Q: The target is a tail fiber protein from Enterobacteriaceae: MQNKTQDSTTTQKGIVQLTSSRVSESETLAATAKAAAMNYADIVALQGKTNDATTTNKGIIRVSDSRTSTESGVAASSLAASQNYSDMKGLFGQCGMKSRNLGVVYTNSQSFAIFVSVNAVLSDGSSFLSANVNVDGNSANFRGSQTTNLAGQRATIAFMVPAGATYIVQQFSGTVSDVTWVEVDKK
The starting minibinder is: SNKEFYLYLMKKPGSTFKKFMKENYPDFDVDAPGADAALGEIMEAYQNEHGAQYQKDMQDFNAYMARSQ

In silico complex, binder last:
């Protein structure tokens, strides 16, 4: 009778039973080559599912907080979307009177367009309000309320100012009084 | 005033405004009756044709007037 064929353990040599199970937690069974091959086949299948995503193929994708990226292989984060939403909600989101002067050039330093409205009392029928907006050397004029021949009439001028544009409002002819300057801009 | 701005620009050597006046309003008389109304229309026409230069000219004039105080 052979008493030297004891069961193996992690610390003792001996006889071992094989298993093709890939989920056994036994420390006394040995895995078959089949169990290893099945694991390898699953690894290869998973490798096929972990290719980089493209606009035409499913895969793994990086997430970015960038609001300005033109990269089509990167997903926008919810933070980037939330920041864009916050800016969109704030467009033309505040309104206020300004201590601005006629005949002075101003710059819209915001990254967004603003709205400007100016009104005043005109001294005579030949007076009018005028504005010029200049963007990169391209300019446009605006005229406020063509006056009648009656003195003391109120005129209003209103116009948009693109981001980074320069603008001026002045009267031509006569004088003005009771000037009110309002801007609507980003909150 | 528009008259002060006009006189300033007409004194400036080689000014774009001077050339504009010679080409478009060669007979304009700033001292004639009705000149203030005509000058208003002239300044708007200049602003329309040379808007970037008009803004620069006004900035320069405002600086000049501040130094003349």
């Amino acid at each position: 009778m052979q008493n030297k064929t004891q069961d193996s353990t992690t610390t003792q040599k001996g006889i071992v039973q094989l298993t093709s199970s890939r989920v056994s937690e036994s420390e006394t069974l040995a895995a078959t080559a089949k169990a290893a091959a099945m694991n390898y086949a699953d690894i290869v299948a998973l490798q096929g599912k972990t290719n980089d995503a493209t606009t035409t193929n499913k895969g793994i994708i990086r997430v970015s907080d960038s609001r300005t990226s033109t990269e089509s292989g990167v997903a926008a984060s919810s933070l980037a979307a939330s920041q864009n939403y916050s800016d969109m909600k704030g467009l033309f989101g505040q309104c206020g009177m300004k201590s601005r002067n006629l005949g002075v050039v101003y710059t819209n330093s915001q990254s967004f367009a603003i709205f400007v409205s100016v009104n005043a009392v005109l001294s005579d029928g030949s007076s009018f309000l005028s504005a010029n907006v200049n963007v990169d050397g391209n300019s446009a004029n605006f005229r406020g309320s063509q006056t009648t021949n009656l003195a003391g009439q109120r005129a209003t001028i209103a116009f948009m100012v693109p981001a980074g544009a320069t603008y001026i409002v002045q009267q031509f002819s006569g004088t003005v009084s009771d000037v009110t300057w309002v801007e609507v801009d980003k909150k | 005033s528009n008259k002060e701005f006009y006189l300033y620009l007409m004194k400036k050597p080689g000014s774009t405004f001077k050339k504009f006046m010679k080409e478009n309003y060669p007979d304009f008389d700033v001292d004639a009756p009705g000149a203030d109304a005509a000058l208003g229309e002239i300044m708007e026409a200049y602003q329309n044709e040379h808007g970037a230069q008009y803004q620069k000219d006004m900035q320069d004039f405002n600086a000049y007037m501040a130094r003349s105080q």

A: Every structure and binding outcome discussed here is computed, not measured.

Q: Is mutating the binder's glutamine 47 to arginine and methionine 58 to arginine bad news for binding?

A: Yes, predicted binding falls far below the start, and no reliable pose emerges. On the binder's third helix, Gln47 hydrogen-bonds to the target's Ser130, Asn141 and Gln170. On the fourth, Met58 rests against the target's Ile168. Long, charged side chains may suit neither site, but their effects cannot be separated.

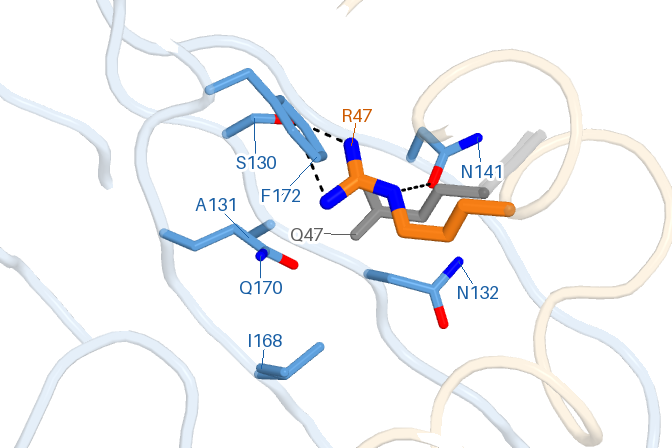
Glutamine 47 to arginine near the target's Ser130, Asn141 and Gln170, with the old side chain gray, the new one orange and target residues blue. Throughout, dashed lines are the polar contacts of just the one model drawn; the description keeps to bonds found in a majority of the models.

Q: Where does glutamine 47 to aspartate with tyrosine 54 to isoleucine stand against the running best?

A: Far behind in the prediction, with no dependable placement. The fourth helix's Tyr54 lies against the target's Ile168, Gln170 and Phe172. Isoleucine gives up that broad ring, while aspartate may be too short to keep Gln47's hydrogen bonds.

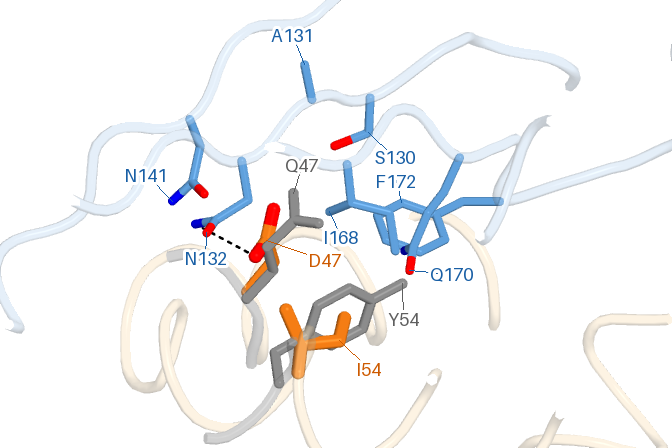
Glutamine 47 to aspartate and tyrosine 54 to isoleucine, with the target's Ser130, Ile168, Gln170 and Phe172.

Q: Does methionine 58 to leucine disrupt association?

A: Yes, severely in the model, leaving the pose uncertain. Both residues are hydrophobic, so shape may matter beside the target's Ile168, though the contacts do not explain so large a drop.

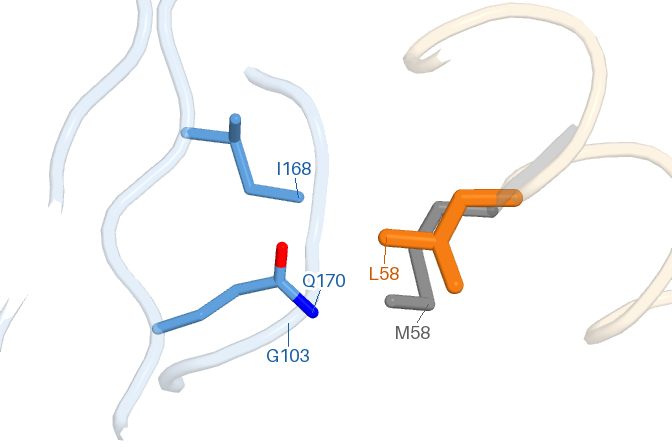
Methionine 58 to leucine beside the target's Gly103, Ile168 and Gln170.

Q: Is the interaction likely to be reinforced by glycine 51 to aspartate with glutamine 55 to arginine?

A: No, it is predicted to be badly undermined, with no settled pose. Both sit on the fourth helix. Gly51 just grazes the target's Asn132 and Ser139. Gln55 lies against the target's Val105, Thr166 and Ile168, and hydrogen-bonds to Asn132 and Thr166, including their backbones. Its amide both donates and accepts hydrogen bonds, which arginine's side chain cannot reproduce.

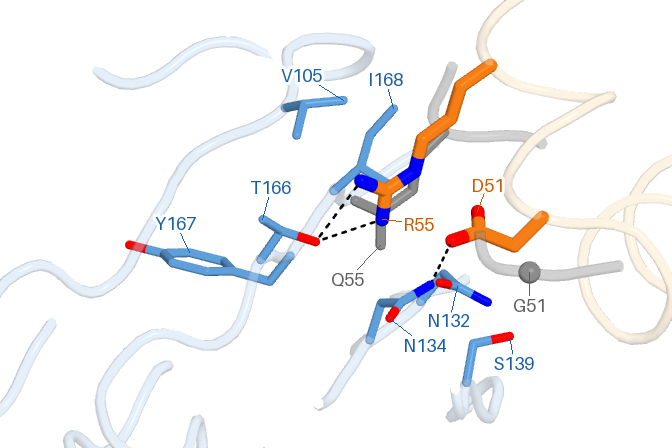
Glycine 51 to aspartate and glutamine 55 to arginine near the target's Asn132, Ser139 and Thr166.

Q: Is glycine 51 to serine with glutamine 59 to glutamate bad news?

A: Yes, computed binding is far worse, and the placement is unreliable. Gln59, on the fourth helix, touches the target's Val105, where a charge may be unwelcome. Alternatively, position 51 may lack room for any side chain.

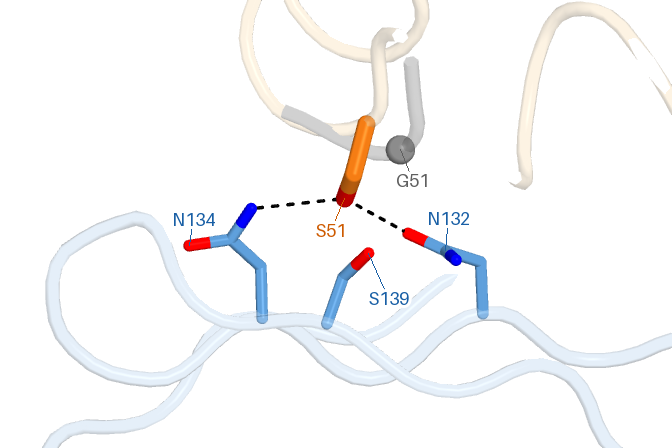
Glycine 51 to serine near the target's Asn132, Asn134 and Ser139.

Q: How does aspartate 36 to asparagine with glutamine 55 to lysine compare with the running best?

A: It is predicted to trail far behind, without a trustworthy pose. The third helix's Asp36 bonds through its backbone to the target's Ser173, and also to the backbone of the target's Gly174. Asparagine could plausibly keep such bonds, so I suspect lysine, which cannot replace Gln55's amide.

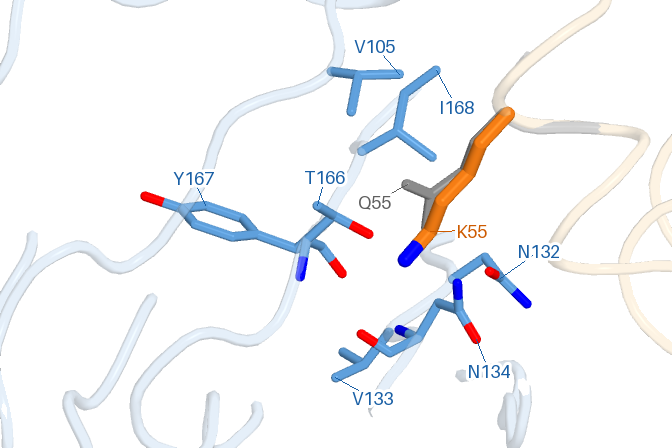
Glutamine 55 to lysine, laid onto the earlier design's pose, near the target's Val105, Asn132 and Thr166.

Q: Does tyrosine 54 to phenylalanine disrupt association?

A: No, predicted association improves, and this becomes the running best. The ring still covers the target's Ile168, Gln170 and Phe172. Tyrosine's hydroxyl had no hydrogen bond to the target, so removing it may spare the cost of burying a polar group. The binder's Asn2 also gains contact with Phe172, and its Glu44 bonds to the target's Ser130.

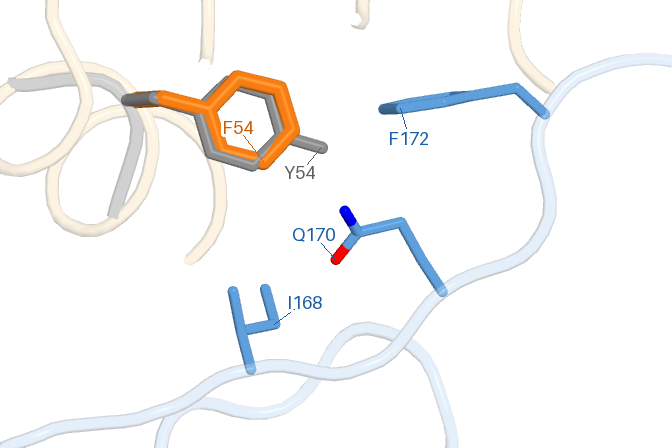
Tyrosine 54 to phenylalanine against the target's Ile168, Gln170 and Phe172.

Q: Are glycine 40 to tyrosine and glutamate 41 to tyrosine likely to reinforce the interaction?

A: No, the model has it much weaker and cannot place the binder reliably. On the third helix, Gly40 skims the target's Phe128, Phe172 and Ser173, perhaps leaving too little space for a ring. Glu41 touches Phe128 and forms a salt bridge with the target's Arg143, which tyrosine cannot make.

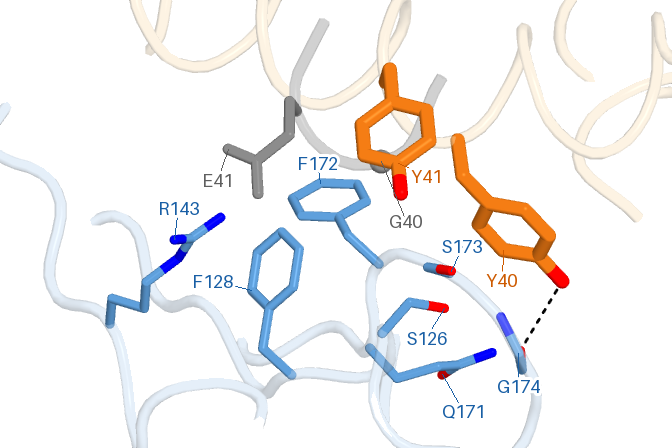
Glycine 40 to tyrosine and glutamate 41 to tyrosine near the target's Phe128, Arg143 and Phe172.

Q: Is glutamine 47 to methionine with methionine 58 to valine bad news?

A: Neither good nor bad: predicted binding is about the same, and neither mutation is kept. Met47 trades hydrogen bonds for packing against the target's Ser130, Ala131, Asn132 and Phe172. Val58 still touches the target's Ile168 but loses methionine's contact with Gly103. Position 47 apparently need not be polar, though a gain at one site could mask a loss at the other.

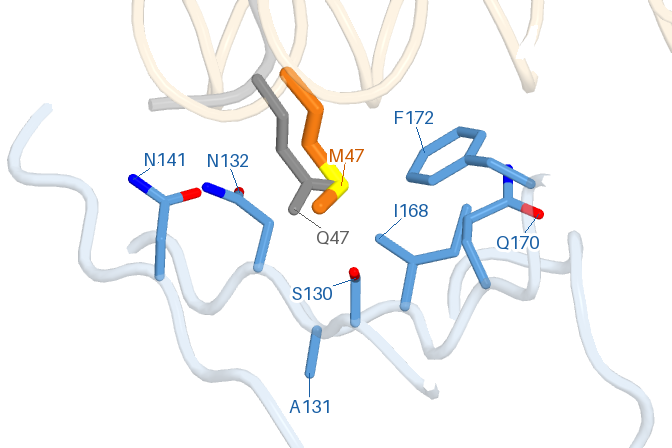
Glutamine 47 to methionine near the target's Ser130, Ala131, Asn132 and Phe172.

Q: Where does alanine 37 to phenylalanine with glutamine 55 to leucine stand?

A: Far behind the running best, by prediction, with its pose in doubt. The third helix's Ala37 only brushes the target's Ser126 and Ser173, and a ring might crowd them. Leucine cannot make Gln55's side-chain hydrogen bonds.

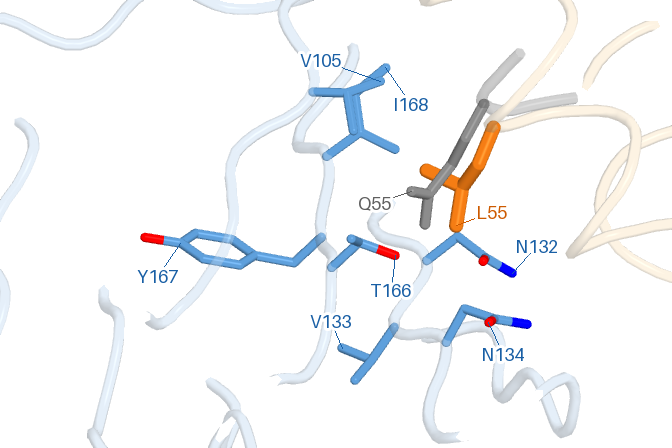
Glutamine 55 to leucine near the target's Val105, Asn132 and Thr166.

Q: Does glutamate 41 to serine with glutamine 55 to lysine disrupt association?

A: Yes, heavily in the model, and no convincing pose appears. Serine cannot form a salt bridge with the target's Arg143, and lysine again removes the amide facing the target's Asn132 and Thr166. Either could contribute.

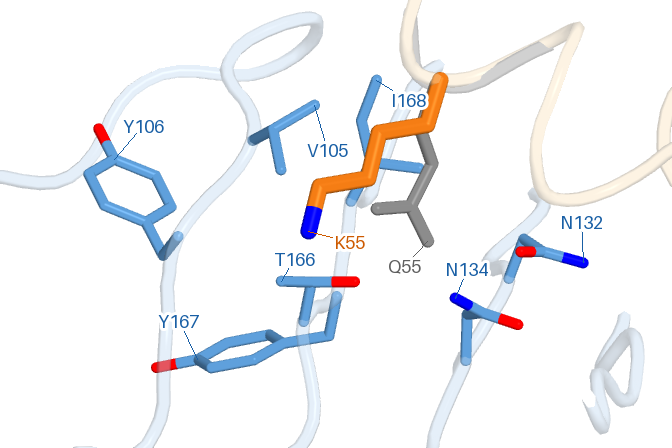
Glutamine 55 to lysine, overlaid on the earlier design's pose, beside the target's Asn132, Thr166 and Ile168.

Q: Is the interaction likely to be reinforced by methionine 43 to arginine with glutamine 55 to asparagine?

A: No, it is expected to weaken sharply, with the placement unresolved. The third helix's Met43 leans on the target's Phe172, and arginine brings a charge to that hydrophobic contact. Asparagine keeps Gln55's amide but is one carbon shorter, so it may not reach the same partners.

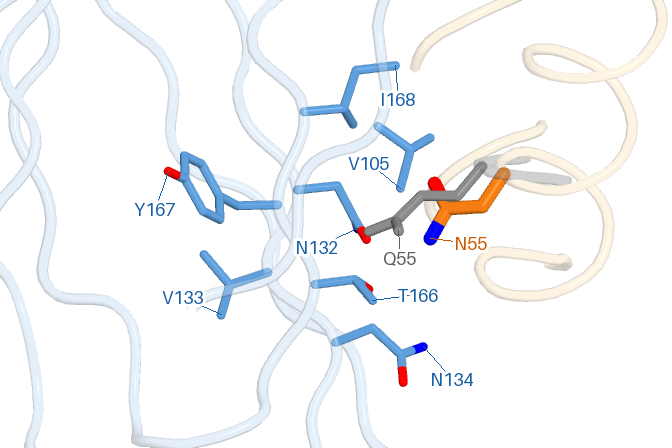
Glutamine 55 to asparagine near the target's Asn132, Thr166 and Ile168.

Q: Is methionine 43 to phenylalanine bad news?

A: Yes, predicted binding is worse, and the mutation is dropped. Both side chains touch the target's Phe172, so the contacts do not explain the loss. Flexible methionine may simply fit better.

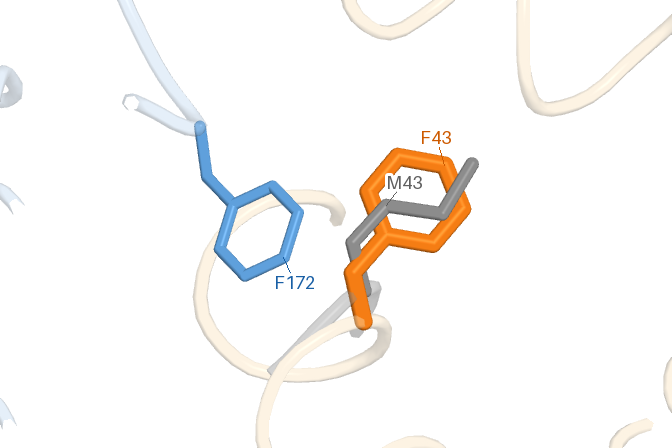
Methionine 43 to phenylalanine beside the target's Phe172.

Q: Where does asparagine 48 to tyrosine stand against the running best?

A: About level in the prediction, and it is not kept. This third-helix position touches the target's Asn141 either way, so the ring finds no new partner. A few contacts elsewhere lapse, including the binder's Gln47 packing against Asn141.

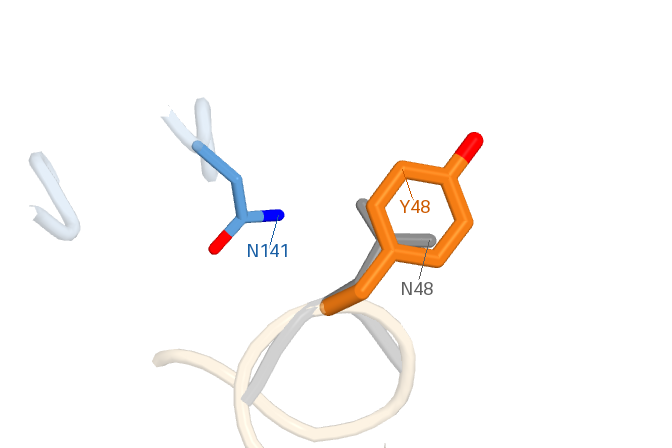
Asparagine 48 to tyrosine beside the target's Asn141.

Q: Does glycine 40 to alanine with glutamine 47 to phenylalanine disrupt association?

A: No, modelled association is promoted, giving a new running best. Ala40 settles against the target's Phe172 and Ser173, which glycine only skimmed. Phe47 gives up glutamine's hydrogen bonds but spreads across the target's Ser130, Ala131, Asn132, Ile168, Gln170 and Phe172. The binder's Asn2 and Asn48 gain hydrogen bonds, while its Asp36 loses one and Glu41 leaves the target's Phe128. Fuller hydrophobic packing probably explains the gain, but neither mutation can be credited alone.

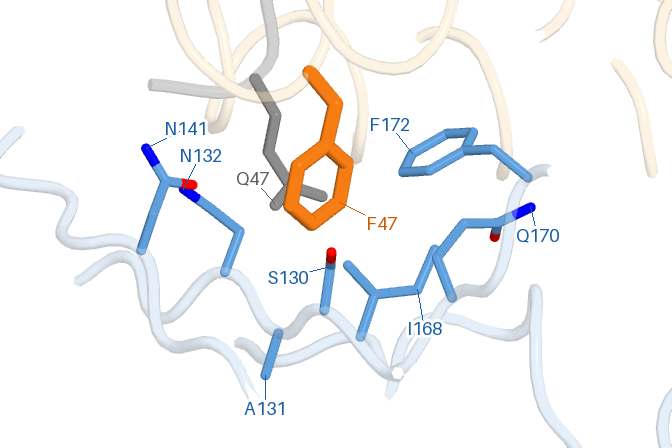
Glutamine 47 to phenylalanine among the target's Ser130, Asn132, Ile168, Gln170 and Phe172.

Q: Are glutamate 44 to glutamine and tyrosine 64 to aspartate likely to reinforce the interaction?

A: Yes, the prediction improves, and both are carried forward. On the third helix, Gln44 keeps glutamate's packing against the target's Phe128 and Phe172, and makes a hydrogen bond to Ser130 that the running best lacks. A neutral amide may sit more comfortably beside those rings. Position 64, on the fourth helix, has no steady target contact before or after, though an indirect contribution remains possible.

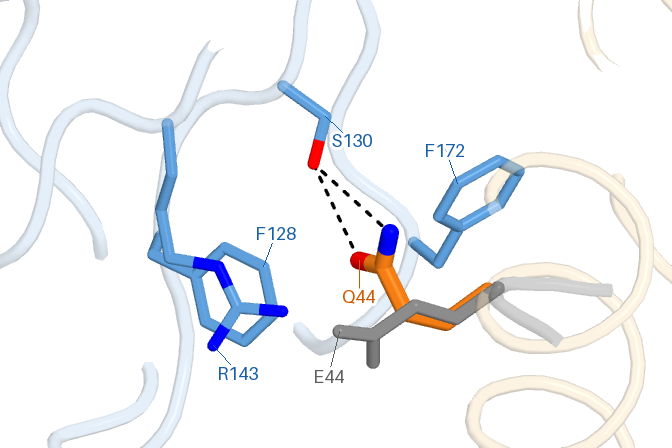
Glutamate 44 to glutamine near the target's Phe128, Ser130, Arg143 and Phe172.

Q: Which design is best overall?

A: This last one, which has a confidently modelled interface and is predicted to bind far better than the start. It carries Ala40, Gln44, Phe47, Phe54 and Asp64: SNKEFYLYLMKKPGSTFKKFMKENYPDFDVDAPGADAALAEIMQAYFNEHGAQFQKDMQDFNADMARSQ

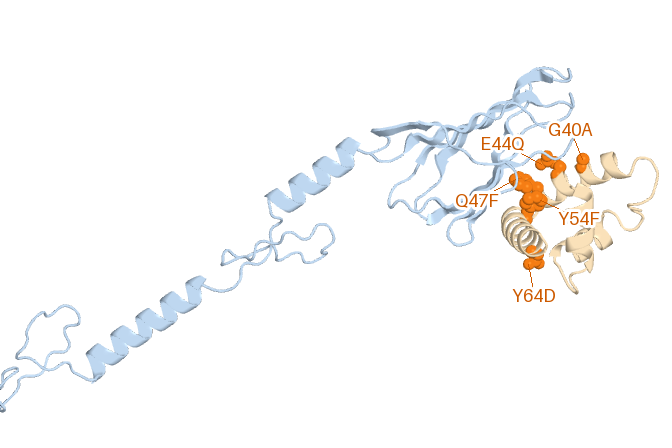
The whole final complex, with the target pale blue, the binder pale orange and side chains that differ from the start as orange spheres.

Q: What does this target want from a binder?

A: The predictions favor hydrophobic cover over the target's Ile168, Gln170 and Phe172, supplied by phenylalanines at binder positions 47 and 54. Around them, they favor a small alanine at 40, flexible methionines at 43 and 58, and a neutral glutamine at 44 that reaches the target's Ser130.

They also favor keeping the binder's Gln55 as a polar anchor to the target's Asn132 and Thr166. Every design replacing it fares far worse in the model, although each carries a second mutation. With the same caveat, they argue against charge at 47, a large ring at 40 and replacing Gly51. Single mutations warn against leucine at 58 and phenylalanine at 43, so hydrophobicity alone seems insufficient: the side chain's shape must also fit.